Side-chain requirements of an antibody Fv directed against a bacterial HPr domain

A glutamate on a β-strand of the target, a bacterial HPr domain-containing protein, drew a cluster of heavy-chain side chains around it in the starting antibody Fv complex. All structures and binding outcomes described here were computed, not measured.

Target sequence: MVIIRSFEITNRLGIHARVAAKLVETANRFKAEVSLEKDGVEVNGRSILSILALYCPQGSRLTICTEGVDAQEAMAALASLIAEKFGET

Starting Fv: VH: QVQLVQSGAEVKKPGASVKVSCKASGYTFTKYNIHWVRQAPGQGLEWIGYINPKRDKTYYNQKFKNRVTMTRDTSTSTAYMELSRLRSEDTAVYYCARQLYRRYYSVNALDIWGQGTTLTVSS VL: DIQMTQSPSSLSASVGDRVTITCKASQSIKYDEDDVLNWYQQKPGKAPKLLIYAADVLESGVPSRFSGSGSGTDFTLTISPVQAEDFATYYCQQFYKDPYTFGAGTKLELK

Numbering is sequential along each chain, not by an antibody scheme. The glutamate, target Glu67, accepted hydrogen bonds from heavy-chain Asn33, Tyr50 and Asn52. With target Glu33, Glu37 and Glu42, it formed an acidic surface facing basic heavy-chain residues, while the light chain covered target Met1, Ile3 and Gln72. Each mutant was made from and compared with the working design, the best obtained up to that point.

(1) The model suggested that light-chain Phe95Tyr left affinity about where it was. Both rings only grazed target Met1 from this CDR-L3 position, and the added hydroxyl found no partner on the target. The substitution was not kept.

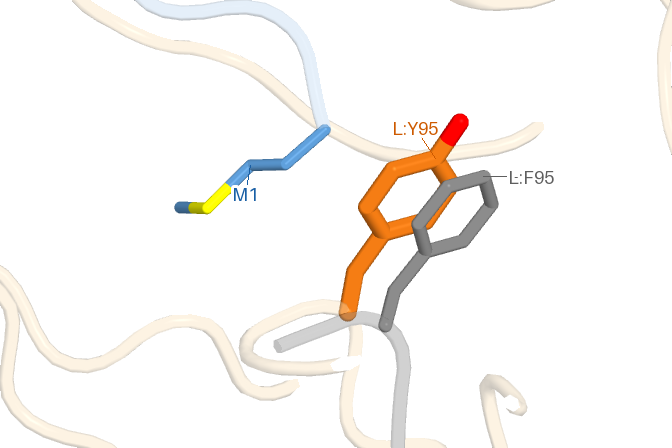
Light-chain Phe95Tyr beside target Met1, with the old side chain in gray, the new one in orange and the target in blue. These views use one predicted model apiece and draw its polar contacts as dashes; only those that persist from model to model count as bonds in the text.

(2) Heavy-chain Arg103Lys was predicted to leave binding essentially unchanged. The CDR-H3 arginine had formed a salt bridge with target Glu37, whereas the lysine merely brushed target Ile4. A new salt bridge between heavy-chain Arg55 and target Glu33 may have offset the loss. Arginine was retained.

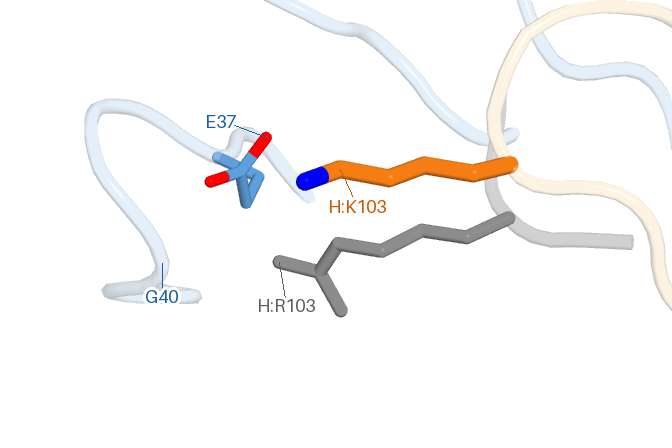
Heavy-chain Arg103Lys with target Glu37 and Gly40.

(3) With heavy-chain Asn52Arg + Arg55Phe, predicted affinity declined steeply from the working design. In CDR-H2, Asn52 had hydrogen-bonded to target Glu67, while Arg55 had lain against target Glu33, hydrogen-bonded to Ser35 and paired with Glu42 and Glu67. The mutant could not be placed reliably and was discarded. Crowding at position 52 or an uncharged ring among carboxylates could each have been responsible.

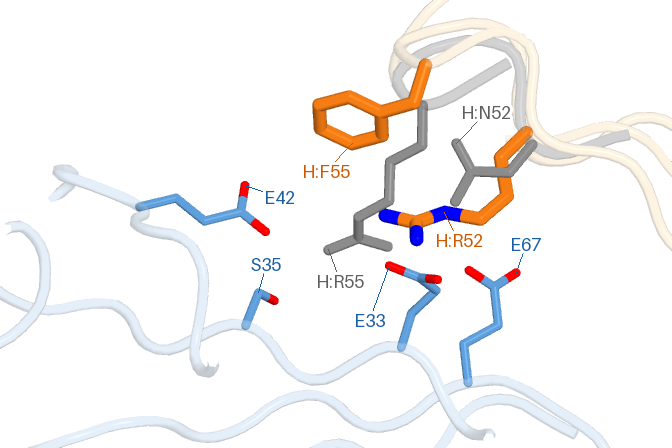
Heavy-chain Asn52Arg + Arg55Phe laid onto the earlier pose, with target Glu33, Ser35, Glu42 and Glu67.

(4) The computed effect of light-chain Tyr31Gln on binding was strongly unfavorable. The CDR-L1 tyrosine had rested against target Met1, Ile3 and Gln72, and no dependable binding mode emerged without it. A flexible, polar glutamine probably could not replace a broad ring on this largely apolar patch, and tyrosine stayed.

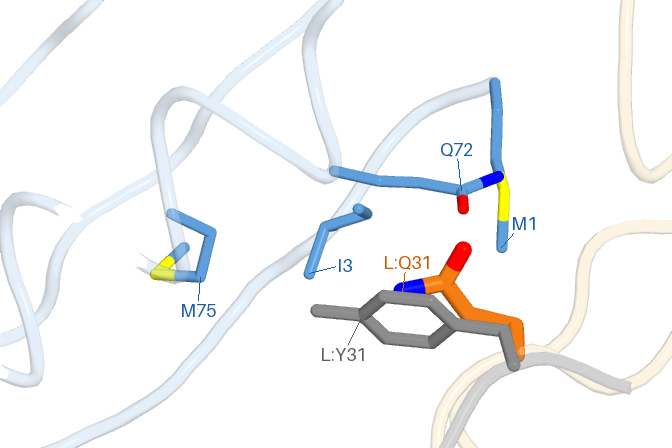
Light-chain Tyr31Gln laid onto the earlier pose, with target Met1, Ile3, Gln72 and Met75.

(5) The complex bearing heavy-chain Asn52Arg + Lys57Arg was expected to be far looser than that of the working design. The original CDR-H2 residues had supplied a hydrogen bond to target Glu67 and a salt bridge to target Glu33, respectively; the mutant's contacts were uncertain. Since position 57 kept its charge and Asn52Arg also occurred in mutant 3, suspicion fell on position 52, although neither mutant isolated it. Both substitutions were dropped.

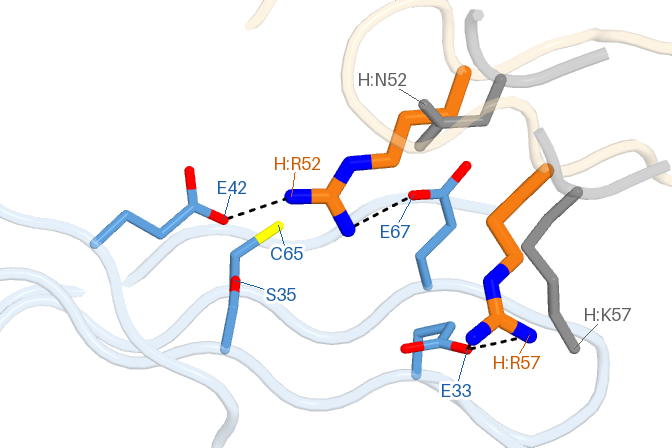
Heavy-chain Asn52Arg + Lys57Arg with target Glu33, Ser35, Glu42, Cys65 and Glu67.

(6) The model suggested that heavy-chain Asn52Leu + light-chain Tyr96Phe left affinity much lower than before. Leucine could not reproduce the asparagine's hydrogen bond to target Glu67. In CDR-L3, Tyr96 had engaged target Gln72 through packing and both backbone and side-chain hydrogen bonds, and phenylalanine lacked its hydroxyl. The pair gave no trustworthy structure and was rejected, with the two effects unseparated.

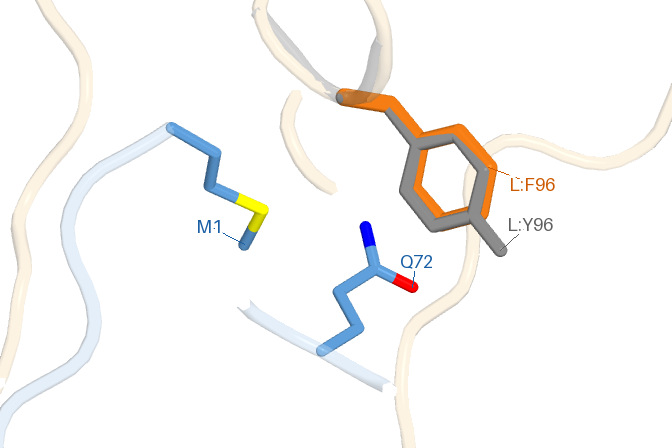
Light-chain Tyr96Phe laid onto the earlier pose, with target Met1 and Gln72.

(7) Heavy-chain Arg55Lys was predicted to make little difference to binding. The lysine only skimmed target Glu33 and Ser35, giving up the arginine's hydrogen bond and both salt bridges. The contacts did not explain this tolerance, though a positive charge near the acidic surface may have sufficed. The working design kept arginine.

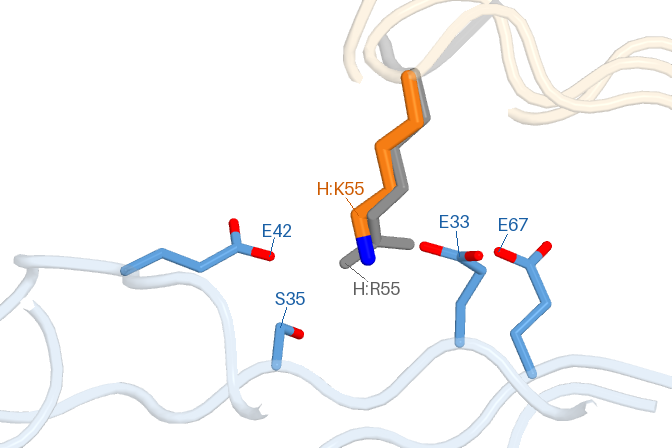
Heavy-chain Arg55Lys with target Glu33, Ser35, Glu42 and Glu67.

(8) For heavy-chain Asn108Thr, modelled affinity fell far below that of the working design. The CDR-H3 asparagine had hydrogen-bonded to the backbone of target Val2. Threonine is also polar, but it is shorter and β-branched, and may have been unable to reach the same partner. The mutant's orientation was unresolved, and it was set aside.

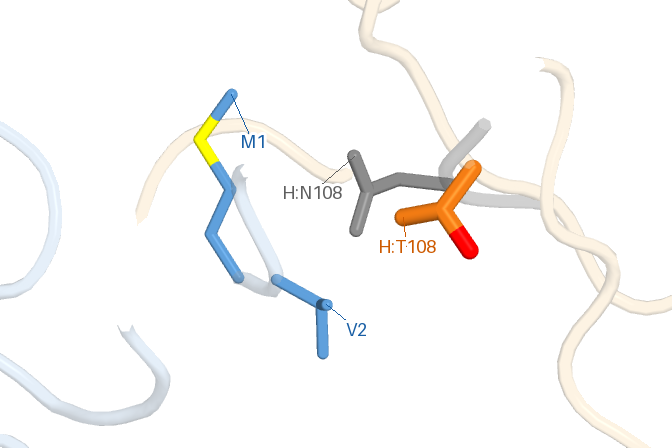
Heavy-chain Asn108Thr laid onto the earlier pose, with target Met1 and Val2.

(9) The predicted effect of heavy-chain Ser106Tyr + light-chain Val36Arg was highly unfavorable. The CDR-H3 serine had lightly touched target Ile3 and Ile4, as the CDR-L1 valine had target Met1. No reliable complex was obtained, so excess bulk at either position, or a charge beside the methionine, remained only possible causes. Neither substitution was kept.

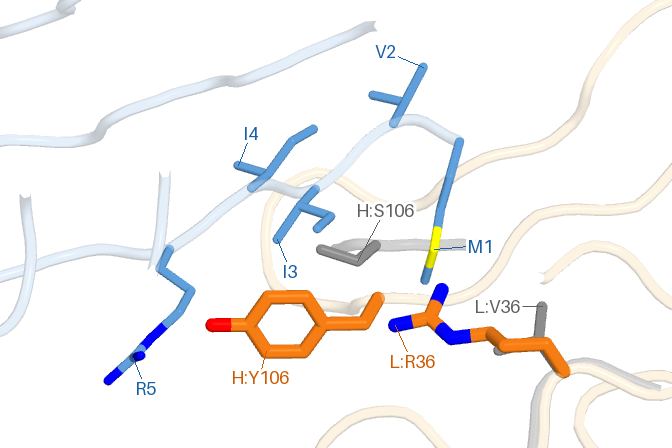
Heavy-chain Ser106Tyr + light-chain Val36Arg laid onto the earlier pose, with target Met1 through Arg5.

(10) The complex bearing heavy-chain Lys54Gln was expected to be about as tight as that of the working design. A CDR-H2 salt bridge to target Glu42 became a glancing contact, and heavy-chain Arg55 exchanged its bridge to target Glu67 for one to Glu33. The charged network appeared able to absorb this loss, but the substitution was not adopted.

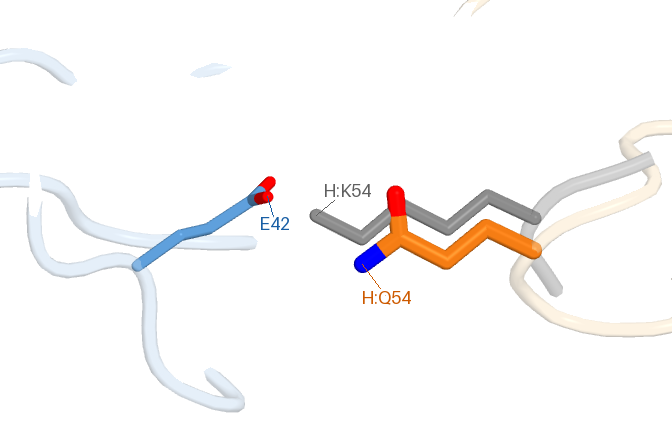
Heavy-chain Lys54Gln with target Glu42.

(11) The model suggested that heavy-chain Tyr59Glu + light-chain Tyr100Lys greatly lowered affinity. The CDR-H2 tyrosine had covered target Glu67 and Gly68, and the CDR-L3 tyrosine had hydrogen-bonded to the backbone of target Met1. The mutant had no well-defined placement and was discarded. Repulsion between the new glutamate and target Glu67 was plausible, but so was the loss of either tyrosine's contacts.

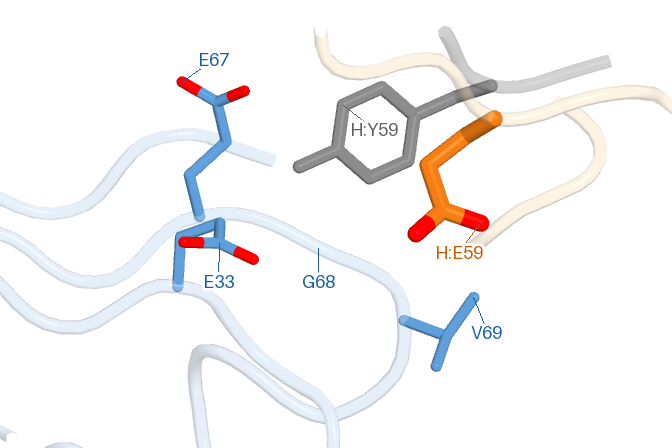
Heavy-chain Tyr59Glu with target Glu33, Glu67, Gly68 and Val69.

(12) Heavy-chain Tyr104Arg was predicted to leave binding much as it was. The CDR-H3 tyrosine had no persistent contact with the target, and arginine scarcely reached target Ile4, suggesting that neither side chain contributed much. The working design was unchanged.

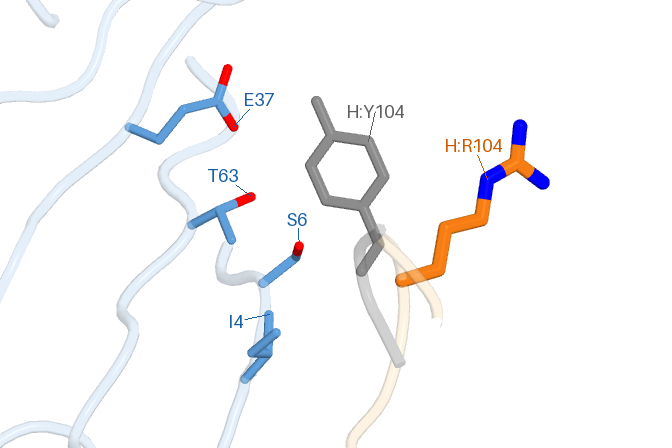
Heavy-chain Tyr104Arg with target Ile4, Ser6, Glu37 and Thr63.

(13) With heavy-chain Lys57Val, predicted affinity dropped sharply. Lysine had both lain along target Glu33 and formed a salt bridge with it, whereas the valine mutant could not be positioned with confidence. This single substitution implied that length, positive charge or both mattered here, and lysine was retained.

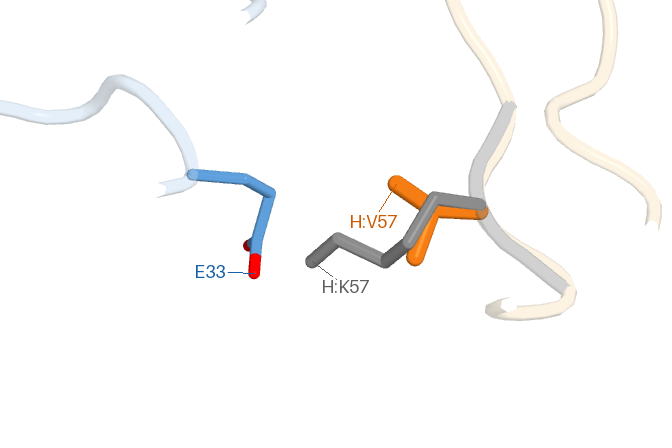
Heavy-chain Lys57Val laid onto the earlier pose, with target Glu33.

(14) The computed effect of heavy-chain Tyr104Asp + light-chain Val36Ile on binding was favorable. Isoleucine, one carbon larger, packed against target Met1 where valine had hardly reached it. The aspartate, like the tyrosine before it, made no steady target contact. Better hydrophobic packing was thus a plausible explanation, but neither substitution was tested alone. Both entered the working design.

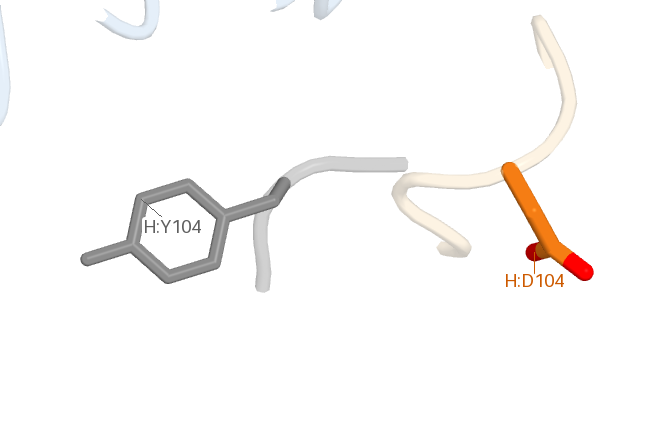
Heavy-chain Tyr104Asp, with the old binder laid onto the new pose and no target residue near enough to draw.

(15) The complex bearing heavy-chain Arg102Glu was expected to be about as tight as that of the new working design. The CDR-H3 arginine had lacked a stable partner on the target; glutamate just brushed target Ile4, while heavy-chain Asn108 gained packing against target Met1. Charge seemed to matter little at this position, and the reversal was not carried forward.

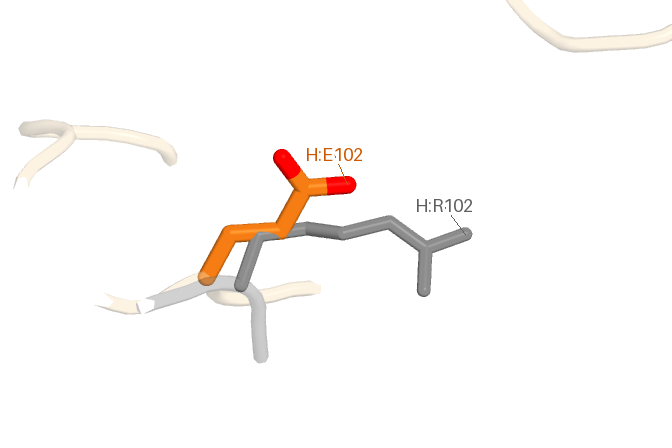
Heavy-chain Arg102Glu, with no target residue near enough to draw.

(16) The model suggested that heavy-chain Asn108Arg left affinity far lower than before. The asparagine's hydrogen bond to the backbone of target Val2 was again at stake, and the mutant yielded no credible arrangement. With both a shorter and a much longer side chain disfavored, the position probably required the particular size and geometry of asparagine, which was kept.

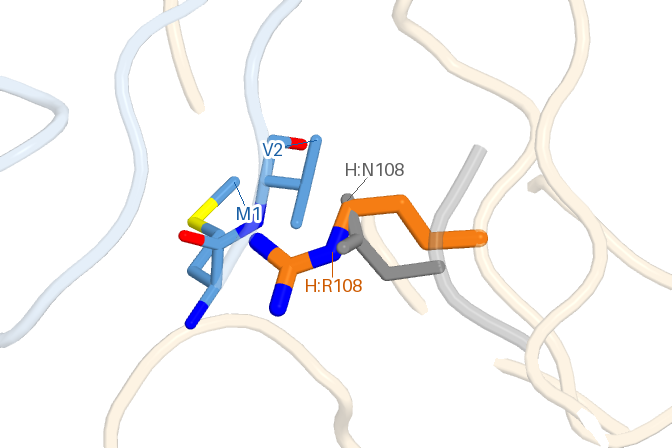
Heavy-chain Asn108Arg laid onto the earlier pose, with target Met1 and Val2.

(17) Heavy-chain Tyr105Arg was predicted to strengthen binding. The CDR-H3 tyrosine had made only marginal contact with target Arg5, whereas the arginine hydrogen-bonded to that residue through its own backbone. Because the bond involved the main chain and the two side chains carried like charges, the gain may have reflected a better-seated loop. The substitution was adopted.

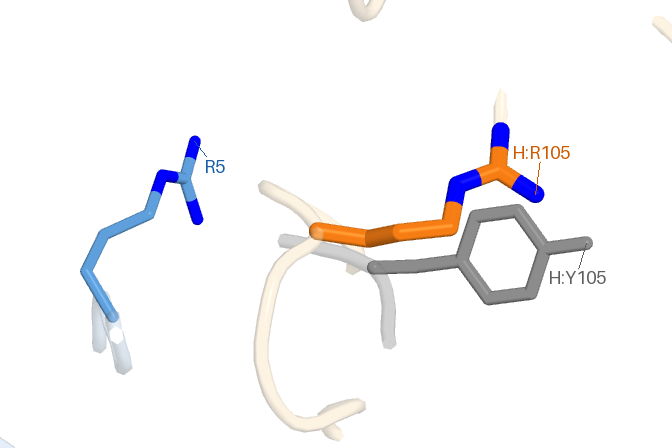
Heavy-chain Tyr105Arg with target Arg5.

The best design overall was mutant 17, which carried heavy-chain Tyr104Asp + heavy-chain Tyr105Arg + light-chain Val36Ile. It was predicted to bind far better than the starting Fv, although its interface was modelled with only moderate confidence.

Final Fv: VH: QVQLVQSGAEVKKPGASVKVSCKASGYTFTKYNIHWVRQAPGQGLEWIGYINPKRDKTYYNQKFKNRVTMTRDTSTSTAYMELSRLRSEDTAVYYCARQLYRRDRSVNALDIWGQGTTLTVSS VL: DIQMTQSPSSLSASVGDRVTITCKASQSIKYDEDDILNWYQQKPGKAPKLLIYAADVLESGVPSRFSGSGSGTDFTLTISPVQAEDFATYYCQQFYKDPYTFGAGTKLELK

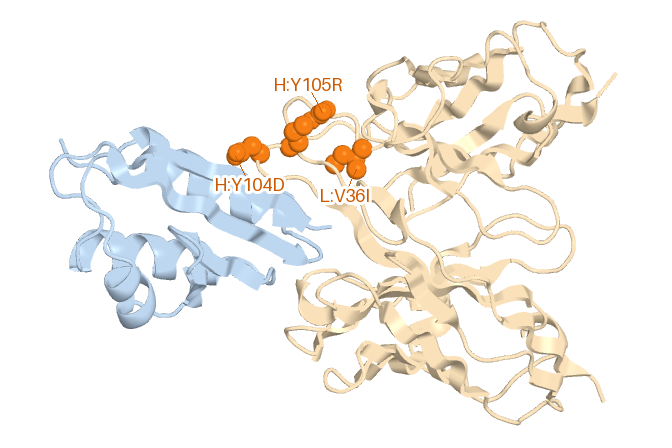
The whole final complex, with the target in pale blue, the binder in pale orange and side chains differing from the start as orange spheres.

In this complex, heavy-chain Asp104 made a main-chain hydrogen bond with target Ile4 and bonded to both the backbone and side chain of target Ser6, contacts not seen when it was introduced. Target Arg5 also formed a hydrogen bond with heavy-chain Ser106 and a salt bridge with light-chain Asp32.

Taken together, the predictions favored a binder matched to two surfaces. On the acidic surface, they favored hydrogen-bond donors at heavy-chain positions 33, 50 and 52 around target Glu67, with heavy-chain Tyr59 alongside, although none of these was varied alone. A long, basic side chain at heavy-chain position 57, facing target Glu33, had more direct support. Individual salt bridges from heavy-chain positions 54, 55 and 103 appeared dispensable, though the tolerated substitutions at the latter two preserved the charge.

Around the target's N-terminal segment, the predictions favored an aromatic ring at light-chain position 31 and asparagine at heavy-chain position 108, with light-chain Tyr96 and Tyr100 bonding to target Gln72 and Met1. The best design added isoleucine at light-chain position 36, together with aspartate and arginine at heavy-chain positions 104 and 105. The clearest substitutions to avoid were light-chain Tyr31Gln and heavy-chain Lys57Val, Asn108Thr and Asn108Arg. On the weaker evidence of paired substitutions, the predictions also disfavored replacing heavy-chain Asn52, placing an acid beside target Glu67, and bringing positive charge against target Met1.